Interviewer: The target is a FIMAH domain-containing protein from Paenibacillus: MNDGSANPVSKTFRFQVTTDPGSIQNLMARYTAAGDLGGPLVPQLTNALKQAQHQRDNGKSDQAVKHLRDFVKHLNNDALGGHVKDSVKAALNADAEFLIRAWRAGAE

The starting binder is a nanobody: QVQLQESGGGLVQAGGSLRLSCAASGNIFSNYVIGWYRQAPGKEREFVAGIDSEGTMYADSVKGRFTISRDNAKNTVYLQMNSLKPEDTAVYYCAAVSIKFMNRYWGQGTQVTVSS

Predicted structure:
Amino acid sequence: MNDGSANPVSKTFRFQVTTDPGSIQNLMARYTAAGDLGGPLVPQLTNALKQAQHQRDNGKSDQAVKHLRDFVKHLNNDALGGHVKDSVKAALNADAEFLIRAWRAGAE
Amino acid sequence: QVQLQESGGGLVQAGGSLRLSCAASGNIFSNYVIGWYRQAPGKEREFVAGIDSEGTMYADSVKGRFTISRDNAKNTVYLQMNSLKPEDTAVYYCAAVSIKFMNRYWGQGTQVTVSS
Repeated sequence: MNDGSANPVSKTFRFQVTTDPGSIQNLMARYTAAGDLGGPLVPQLTNALKQAQHQRDNGKSDQAVKHLRDFVKHLNNDALGGHVKDSVKAALNADAEFLIRAWRAGAE
Repeated sequence: QVQLQESGGGLVQAGGSLRLSCAASGNIFSNYVIGWYRQAPGKEREFVAGIDSEGTMYADSVKGRFTISRDNAKNTVYLQMNSLKPEDTAVYYCAAVSIKFMNRYWGQGTQVTVSS
């Protein structure tokens, strides 16, 4: 039993620690390994995350948000829906929208 | 690039145990999700178990019976399979998913046959 480490609720820990493009990509790798995410959706989502991080690192938060919106657009493209489980799509949408809101607040 | 080699497969009676090993040739420990998959005749390849720096994952059909583990010093991932059933009969594959590039590298597979 791990009493010295703060692990109170997975949701709370996740919101405090993990919402950036890197944490989203780590989750995508787990989903891909499990077969819950695949096909041409993977490179589209991965590229959008890379571009978002790159723009953010260069101080261009408005451009970074635009790339996160591309991520959301690809994720919700009905033509690609067969490459992602519904529960995974919902989780990735939530993370991306949270990050968009966080980065827009910092840009303003 | 990583190369993966499975070993430890064989013929075993129902209720028995086997341990599969997946030896990796590259430095993969913090940059990959490592997993075991299986393919029975006439079926699609399915996920069995996975491990990364954050923990382990299991398919529902093997929870409580199979345990995935990793020996970083030996660059090897293990699948301990207990309470084996005939429906576990399959070719078992090891795979590594690169977190950075999101591509997957497959081993060659090892046959597990569980007789009733």

How does it sit, with residues numbered sequentially along each chain?

Designer: It lies against a mostly helical patch. The binder's Val33, Tyr37, Phe47 and Val97 surround target Ala33, while its Asp52 and Met57 meet target Arg30. In CDR3, Ile99 and Lys100 make backbone hydrogen bonds to target Gln25. Nothing here has been made or measured; structures and outcomes alike are computed.

Interviewer: After V97S/R104S, how well does it bind?

Designer: Val97 rests on target Ala33, and Arg104 hydrogen-bonds to target Thr32's backbone. The mutant is predicted to bind far less well. It has no reliable pose, perhaps because serine is too polar for one job and too short for the other.

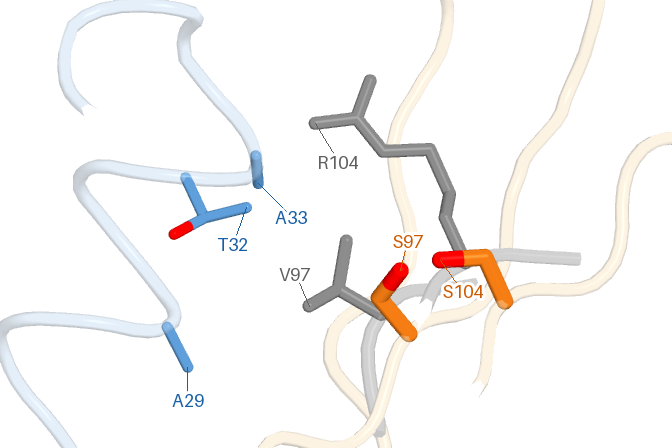
V97S/R104S overlaid on the earlier pose, with old side chains gray, new ones orange, and target Ala29, Thr32 and Ala33 blue. The close-ups each come from a single predicted structure, whose polar contacts are dashed; only those that persist from model to model count as bonds in the text.

Interviewer: Is V33T/M102Y tolerated without loss of affinity?

Designer: Val33, in CDR1, touches target Ala29, Arg30 and Ala33; Met102 touches target Met28, Ala29, Val42 and Thr46. Predicted affinity falls sharply, and no convincing pose emerges. Threonine's polarity or tyrosine's bulk could be responsible.

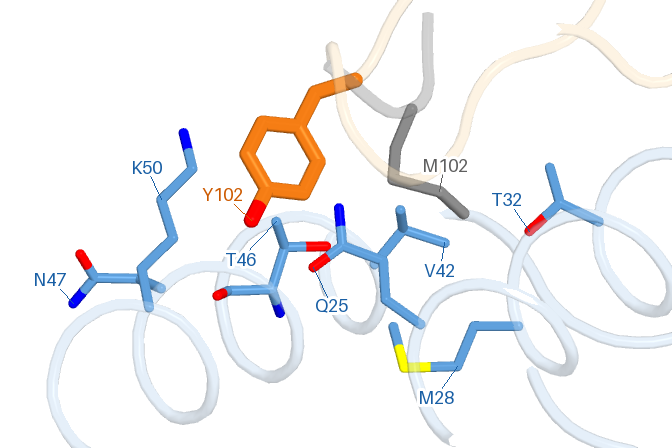
M102Y overlaid on the earlier pose, near target Met28, Val42 and Thr46.

Interviewer: If K100M/R104E were made, would binding suffer?

Designer: These residues hydrogen-bond to target Gln25 and Thr32, respectively. Yes, predicted binding suffers badly, leaving the pose uncertain. Methionine could keep the backbone bond, so I suspect losing Arg104 matters more.

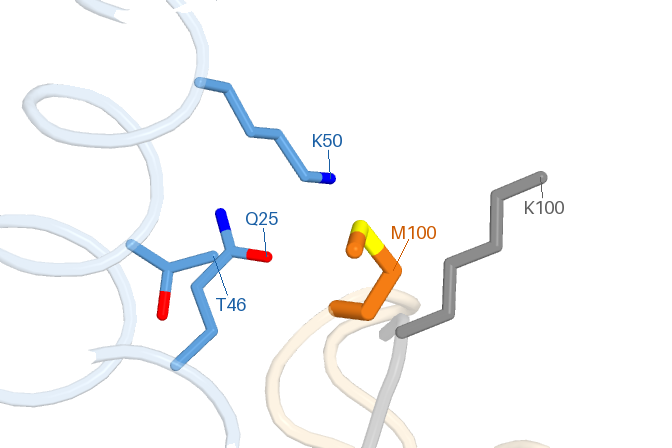
K100M with target Gln25, Thr46 and Lys50.

Interviewer: How does it bind after N31D/F101T/M102L?

Designer: Asn31 in CDR1 and Phe101 in CDR3 lack steady contacts, while Met102 covers the patch around target Met28. Predicted binding improves, making this the working design. Asp31 stays unengaged, Thr101 grazes target Val42, and Leu102 meets target Met28, Ala29 and Val42. Leucine may fit that nonpolar patch better, but no replacement is isolated.

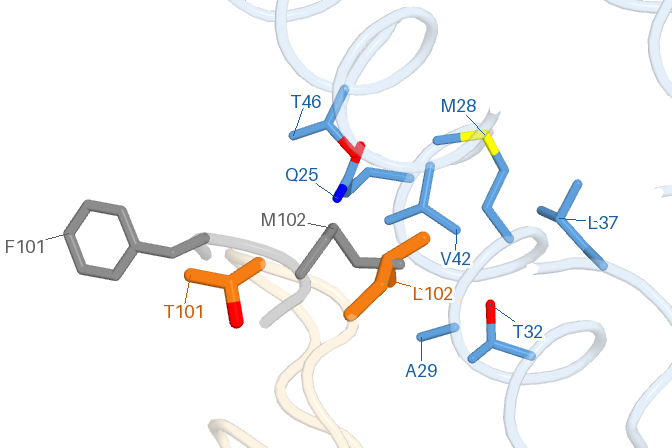
F101T/M102L with target Met28, Ala29 and Val42.

Interviewer: Does affinity hold with K100E?

Designer: Lys100 bonds to target Gln25 through its backbone. Predicted affinity even improves, so Glu100 joins the working design. The same bond remains, so contacts don't explain the gain; longer-range electrostatics might.

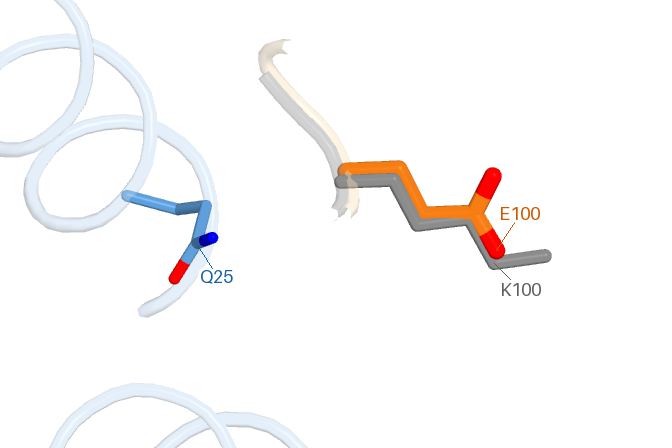
K100E with target Gln25.

Interviewer: Would D52F/E100D/R104G hurt binding?

Designer: Asp52, in CDR2, forms a salt bridge with target Arg30. Glu100 bonds to target Gln25, and Arg104 now bonds to the backbones of target Thr32 and Ala33. Binding is expected to suffer greatly. No dependable pose remains, plausibly because phenylalanine and glycine cannot supply those side-chain interactions.

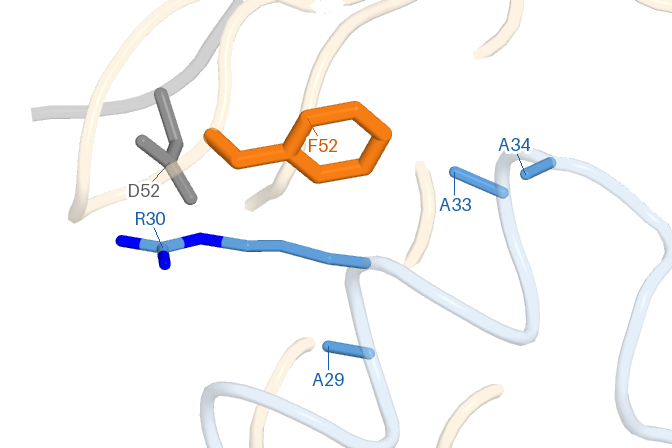
D52F overlaid on the earlier pose, near target Arg30 and Ala33.

Interviewer: After L102Y alone, how well does it bind?

Designer: Leu102 nestles against target Met28, Ala29 and Val42. Predicted binding is far weaker, with no trustworthy pose. The patch probably cannot accommodate a large, rigid ring.

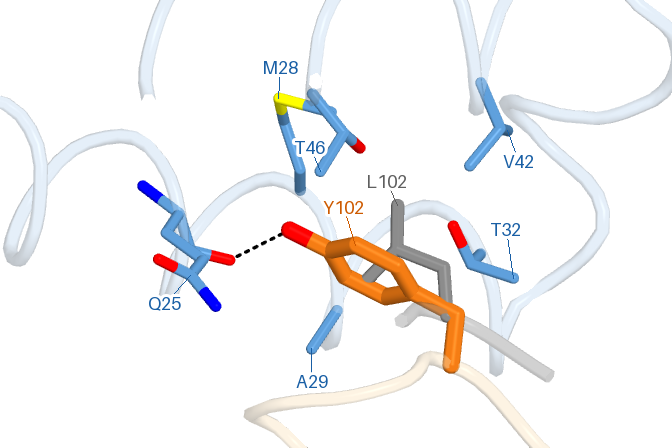
L102Y with target Met28, Ala29 and Val42.

Interviewer: Is D52G/E54D/L102I tolerated?

Designer: Asp52 pairs with target Arg30, which its CDR2 neighbour Glu54 only brushes, and Leu102 fills the nonpolar patch. No, much predicted affinity is lost. Gly52 disengages, Asp54 takes over the salt bridge, and Ile102 adds target Gln25 and Thr32, while Arg104 loses its bond to target Ala33. The relocated bridge or isoleucine's different branching may fit poorly.

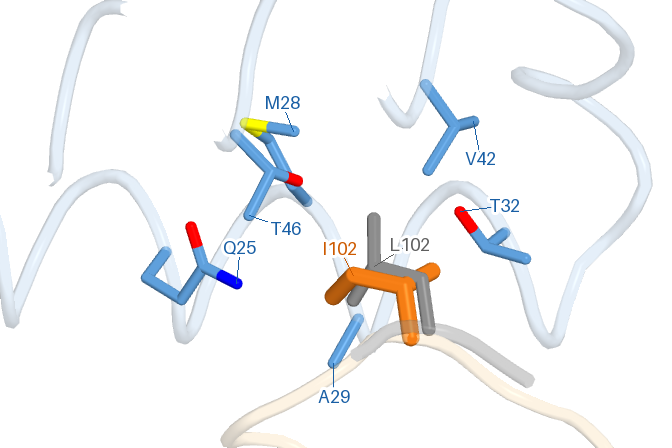
L102I with target Gln25, Met28, Thr32 and Val42.

Interviewer: Would binding suffer with T101V/R104L?

Designer: Thr101 skims target Gln25 and Val42, and Arg104 bonds to the target backbone. Yes, predicted binding weakens. Val101 keeps the light contacts, but Leu104 merely grazes target Thr32, so the missing hydrogen bonds are the likelier cause.

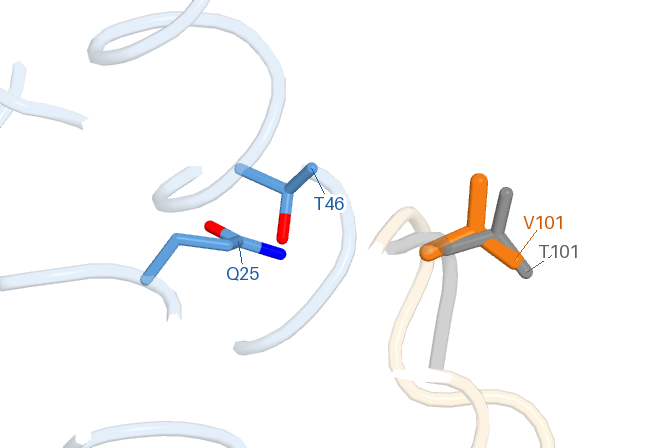
T101V with target Gln25 and Thr46.

Interviewer: How does it bind after T101F/L102M, restoring those starting residues?

Designer: Thr101 lightly touches target Gln25 and Val42, beside Leu102 on its patch. The prediction is weaker binding. Phe101 brushes target Lys50 and Met102 adds target Thr32, but Val97 leaves target Ala29 and Thr32, and Arg104 releases target Ala33. The larger pair may shift CDR3.

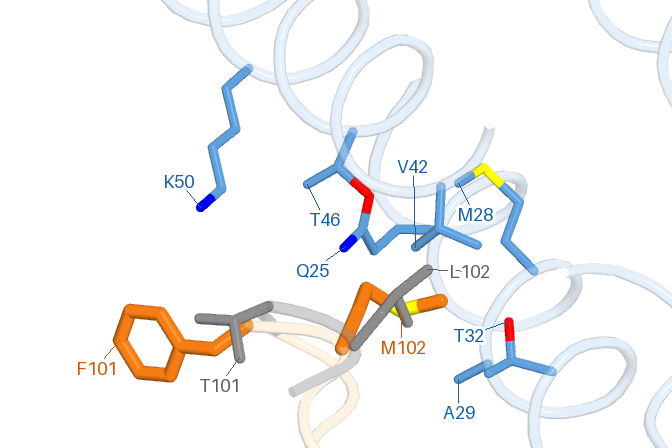
T101F/L102M with target Met28, Thr32, Val42 and Lys50.

Interviewer: Is E54F/T101I tolerated without losing affinity?

Designer: Both old residues are peripheral, Glu54 by target Arg30 and Thr101 by target Gln25 and Val42. Yes, predicted affinity is about unchanged, and the working design stays as it is. Phe54 lies against target Asn26, while Ile101 keeps the glancing contacts. These edge positions seem permissive.

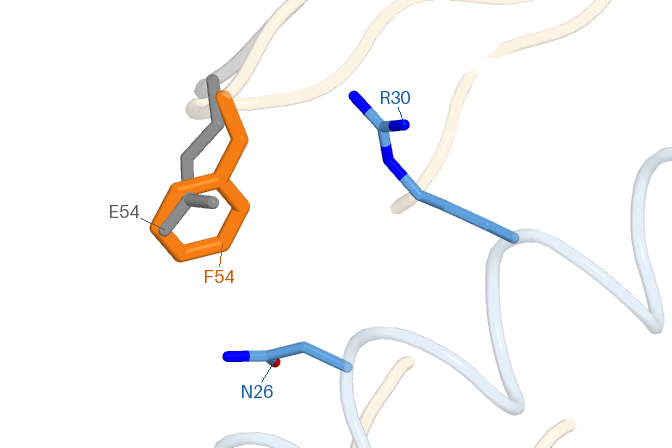
E54F with target Asn26 and Arg30.

Interviewer: If V33E/E100L were made, would binding suffer?

Designer: Val33 covers target Ala29, Arg30 and Ala33, and Glu100's backbone bonds to target Gln25. Yes, the predicted loss is large, and the pose is unresolved. Burying a charge against alanines is probably costly, though losing Glu100 may contribute.

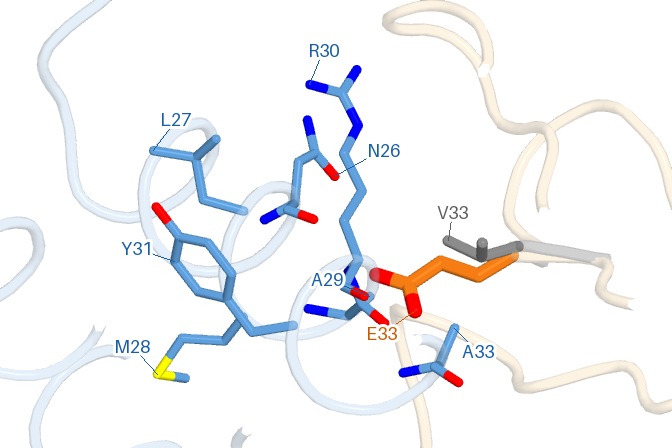
V33E overlaid on the earlier pose, near target Ala29, Arg30 and Ala33.

Interviewer: How well does the D52N/L102I mutant bind?

Designer: Asp52 holds target Arg30, and Leu102 contacts target Met28, Ala29 and Val42. It is predicted to bind far less well, without a credible pose. Neutral asparagine cannot form the salt bridge, but isoleucine may share the blame.

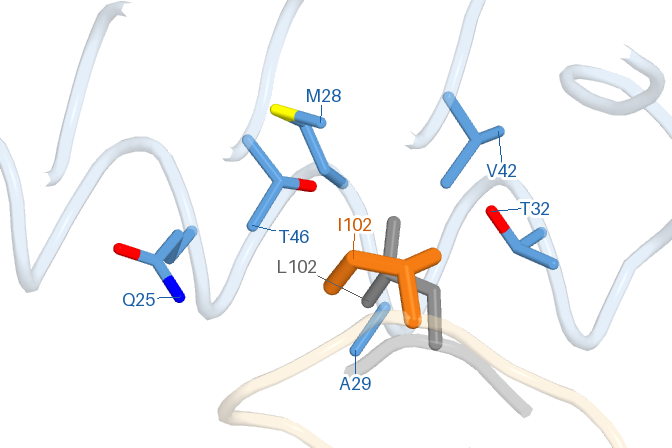
L102I with target Met28, Ala29 and Val42.

Interviewer: Is I34V tolerated?

Designer: Ile34, in CDR1, makes no lasting target contact. Even so, predicted affinity drops. Val34 makes none either, and Arg104 loses its bond to target Ala33. Direct contacts don't explain this; the smaller side chain may alter the nanobody's internal packing.

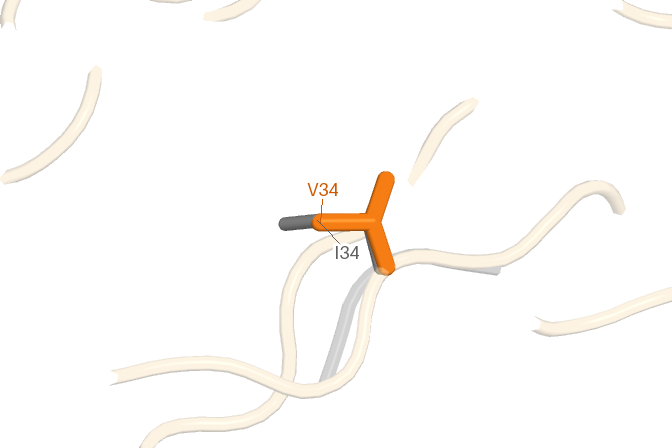
I34V, with no target residue close enough to draw.

Interviewer: Would E54R/S98L hurt binding?

Designer: Glu54 grazes target Arg30, and Ser98 in CDR3 grazes target Ala29. No, predicted binding actually improves, and both replacements enter the working design. Arg54 lies against target Arg30 despite their like charges, and Leu98 has no steady contact. Ile99 gains packing with target Gln25, while Arg104 loses its bond to target Ala33. CDR3 may settle differently, but the contacts give no clear explanation.

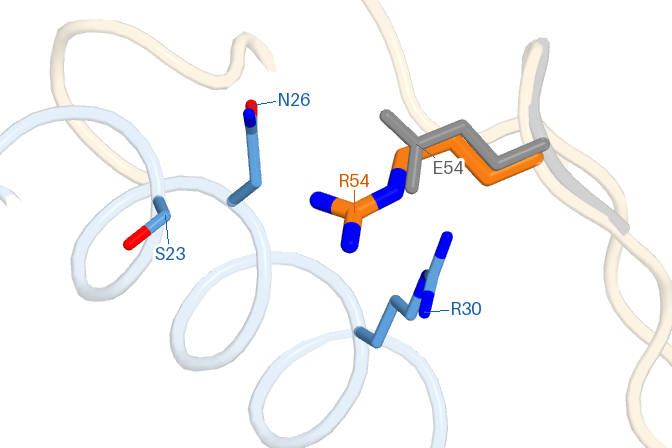
E54R with target Ser23, Asn26 and Arg30.

Interviewer: After L102N, how well does it bind?

Designer: Leu102 still sits on target Met28, Ala29 and Val42. Predicted binding is far weaker. Asn102 touches target Ala29 and Val42 and hydrogen-bonds to target Thr32, but loses target Met28. The new bond apparently cannot repay the lost hydrophobic packing.

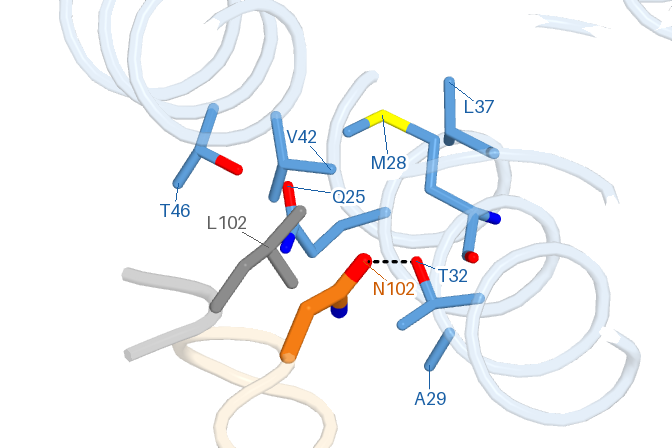
L102N with target Met28, Ala29, Thr32 and Val42.

Interviewer: Which design is best overall?

Designer: The one carrying N31D/E54R/S98L/K100E/F101T/M102L, with a confidently modelled interface and far better predicted binding than the start: QVQLQESGGGLVQAGGSLRLSCAASGNIFSDYVIGWYRQAPGKEREFVAGIDSRGTMYADSVKGRFTISRDNAKNTVYLQMNSLKPEDTAVYYCAAVLIETLNRYWGQGTQVTVSS

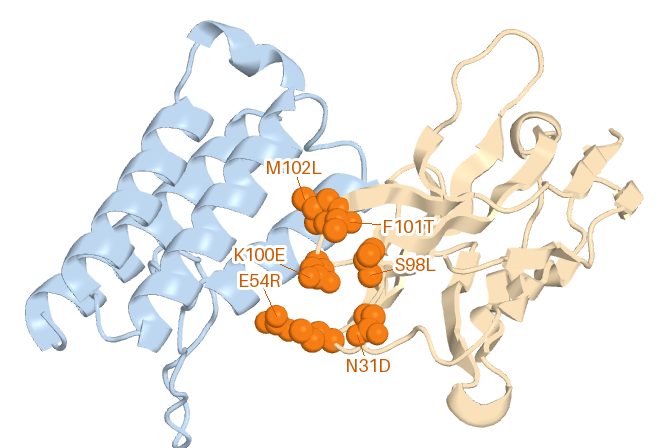
The final complex, with the target pale blue, the binder pale orange and the changed side chains as orange spheres.

Interviewer: So what does this target want from a binder?

Designer: The predictions favor close nonpolar packing around target Ala29 and Ala33, supplied by the binder's Val33, Val97 and Ile99 and its framework aromatics Tyr37 and Phe47. At binder position 102 they favor leucine against target Met28 and Val42; tyrosine or asparagine alone is very costly there.

Around that core, they favor keeping Asp52 paired with target Arg30, Arg104 bonded to target Thr32's backbone, and the CDR3 backbone bonded to target Gln25. Glutamate beats lysine at binder position 100, while positions 54 and 101 allow more variety.

They argue against shortening the binder's Ile34, putting polar residues at its positions 33 or 97, and removing Asp52 or Arg104, although of these warnings only the first rests on a single replacement.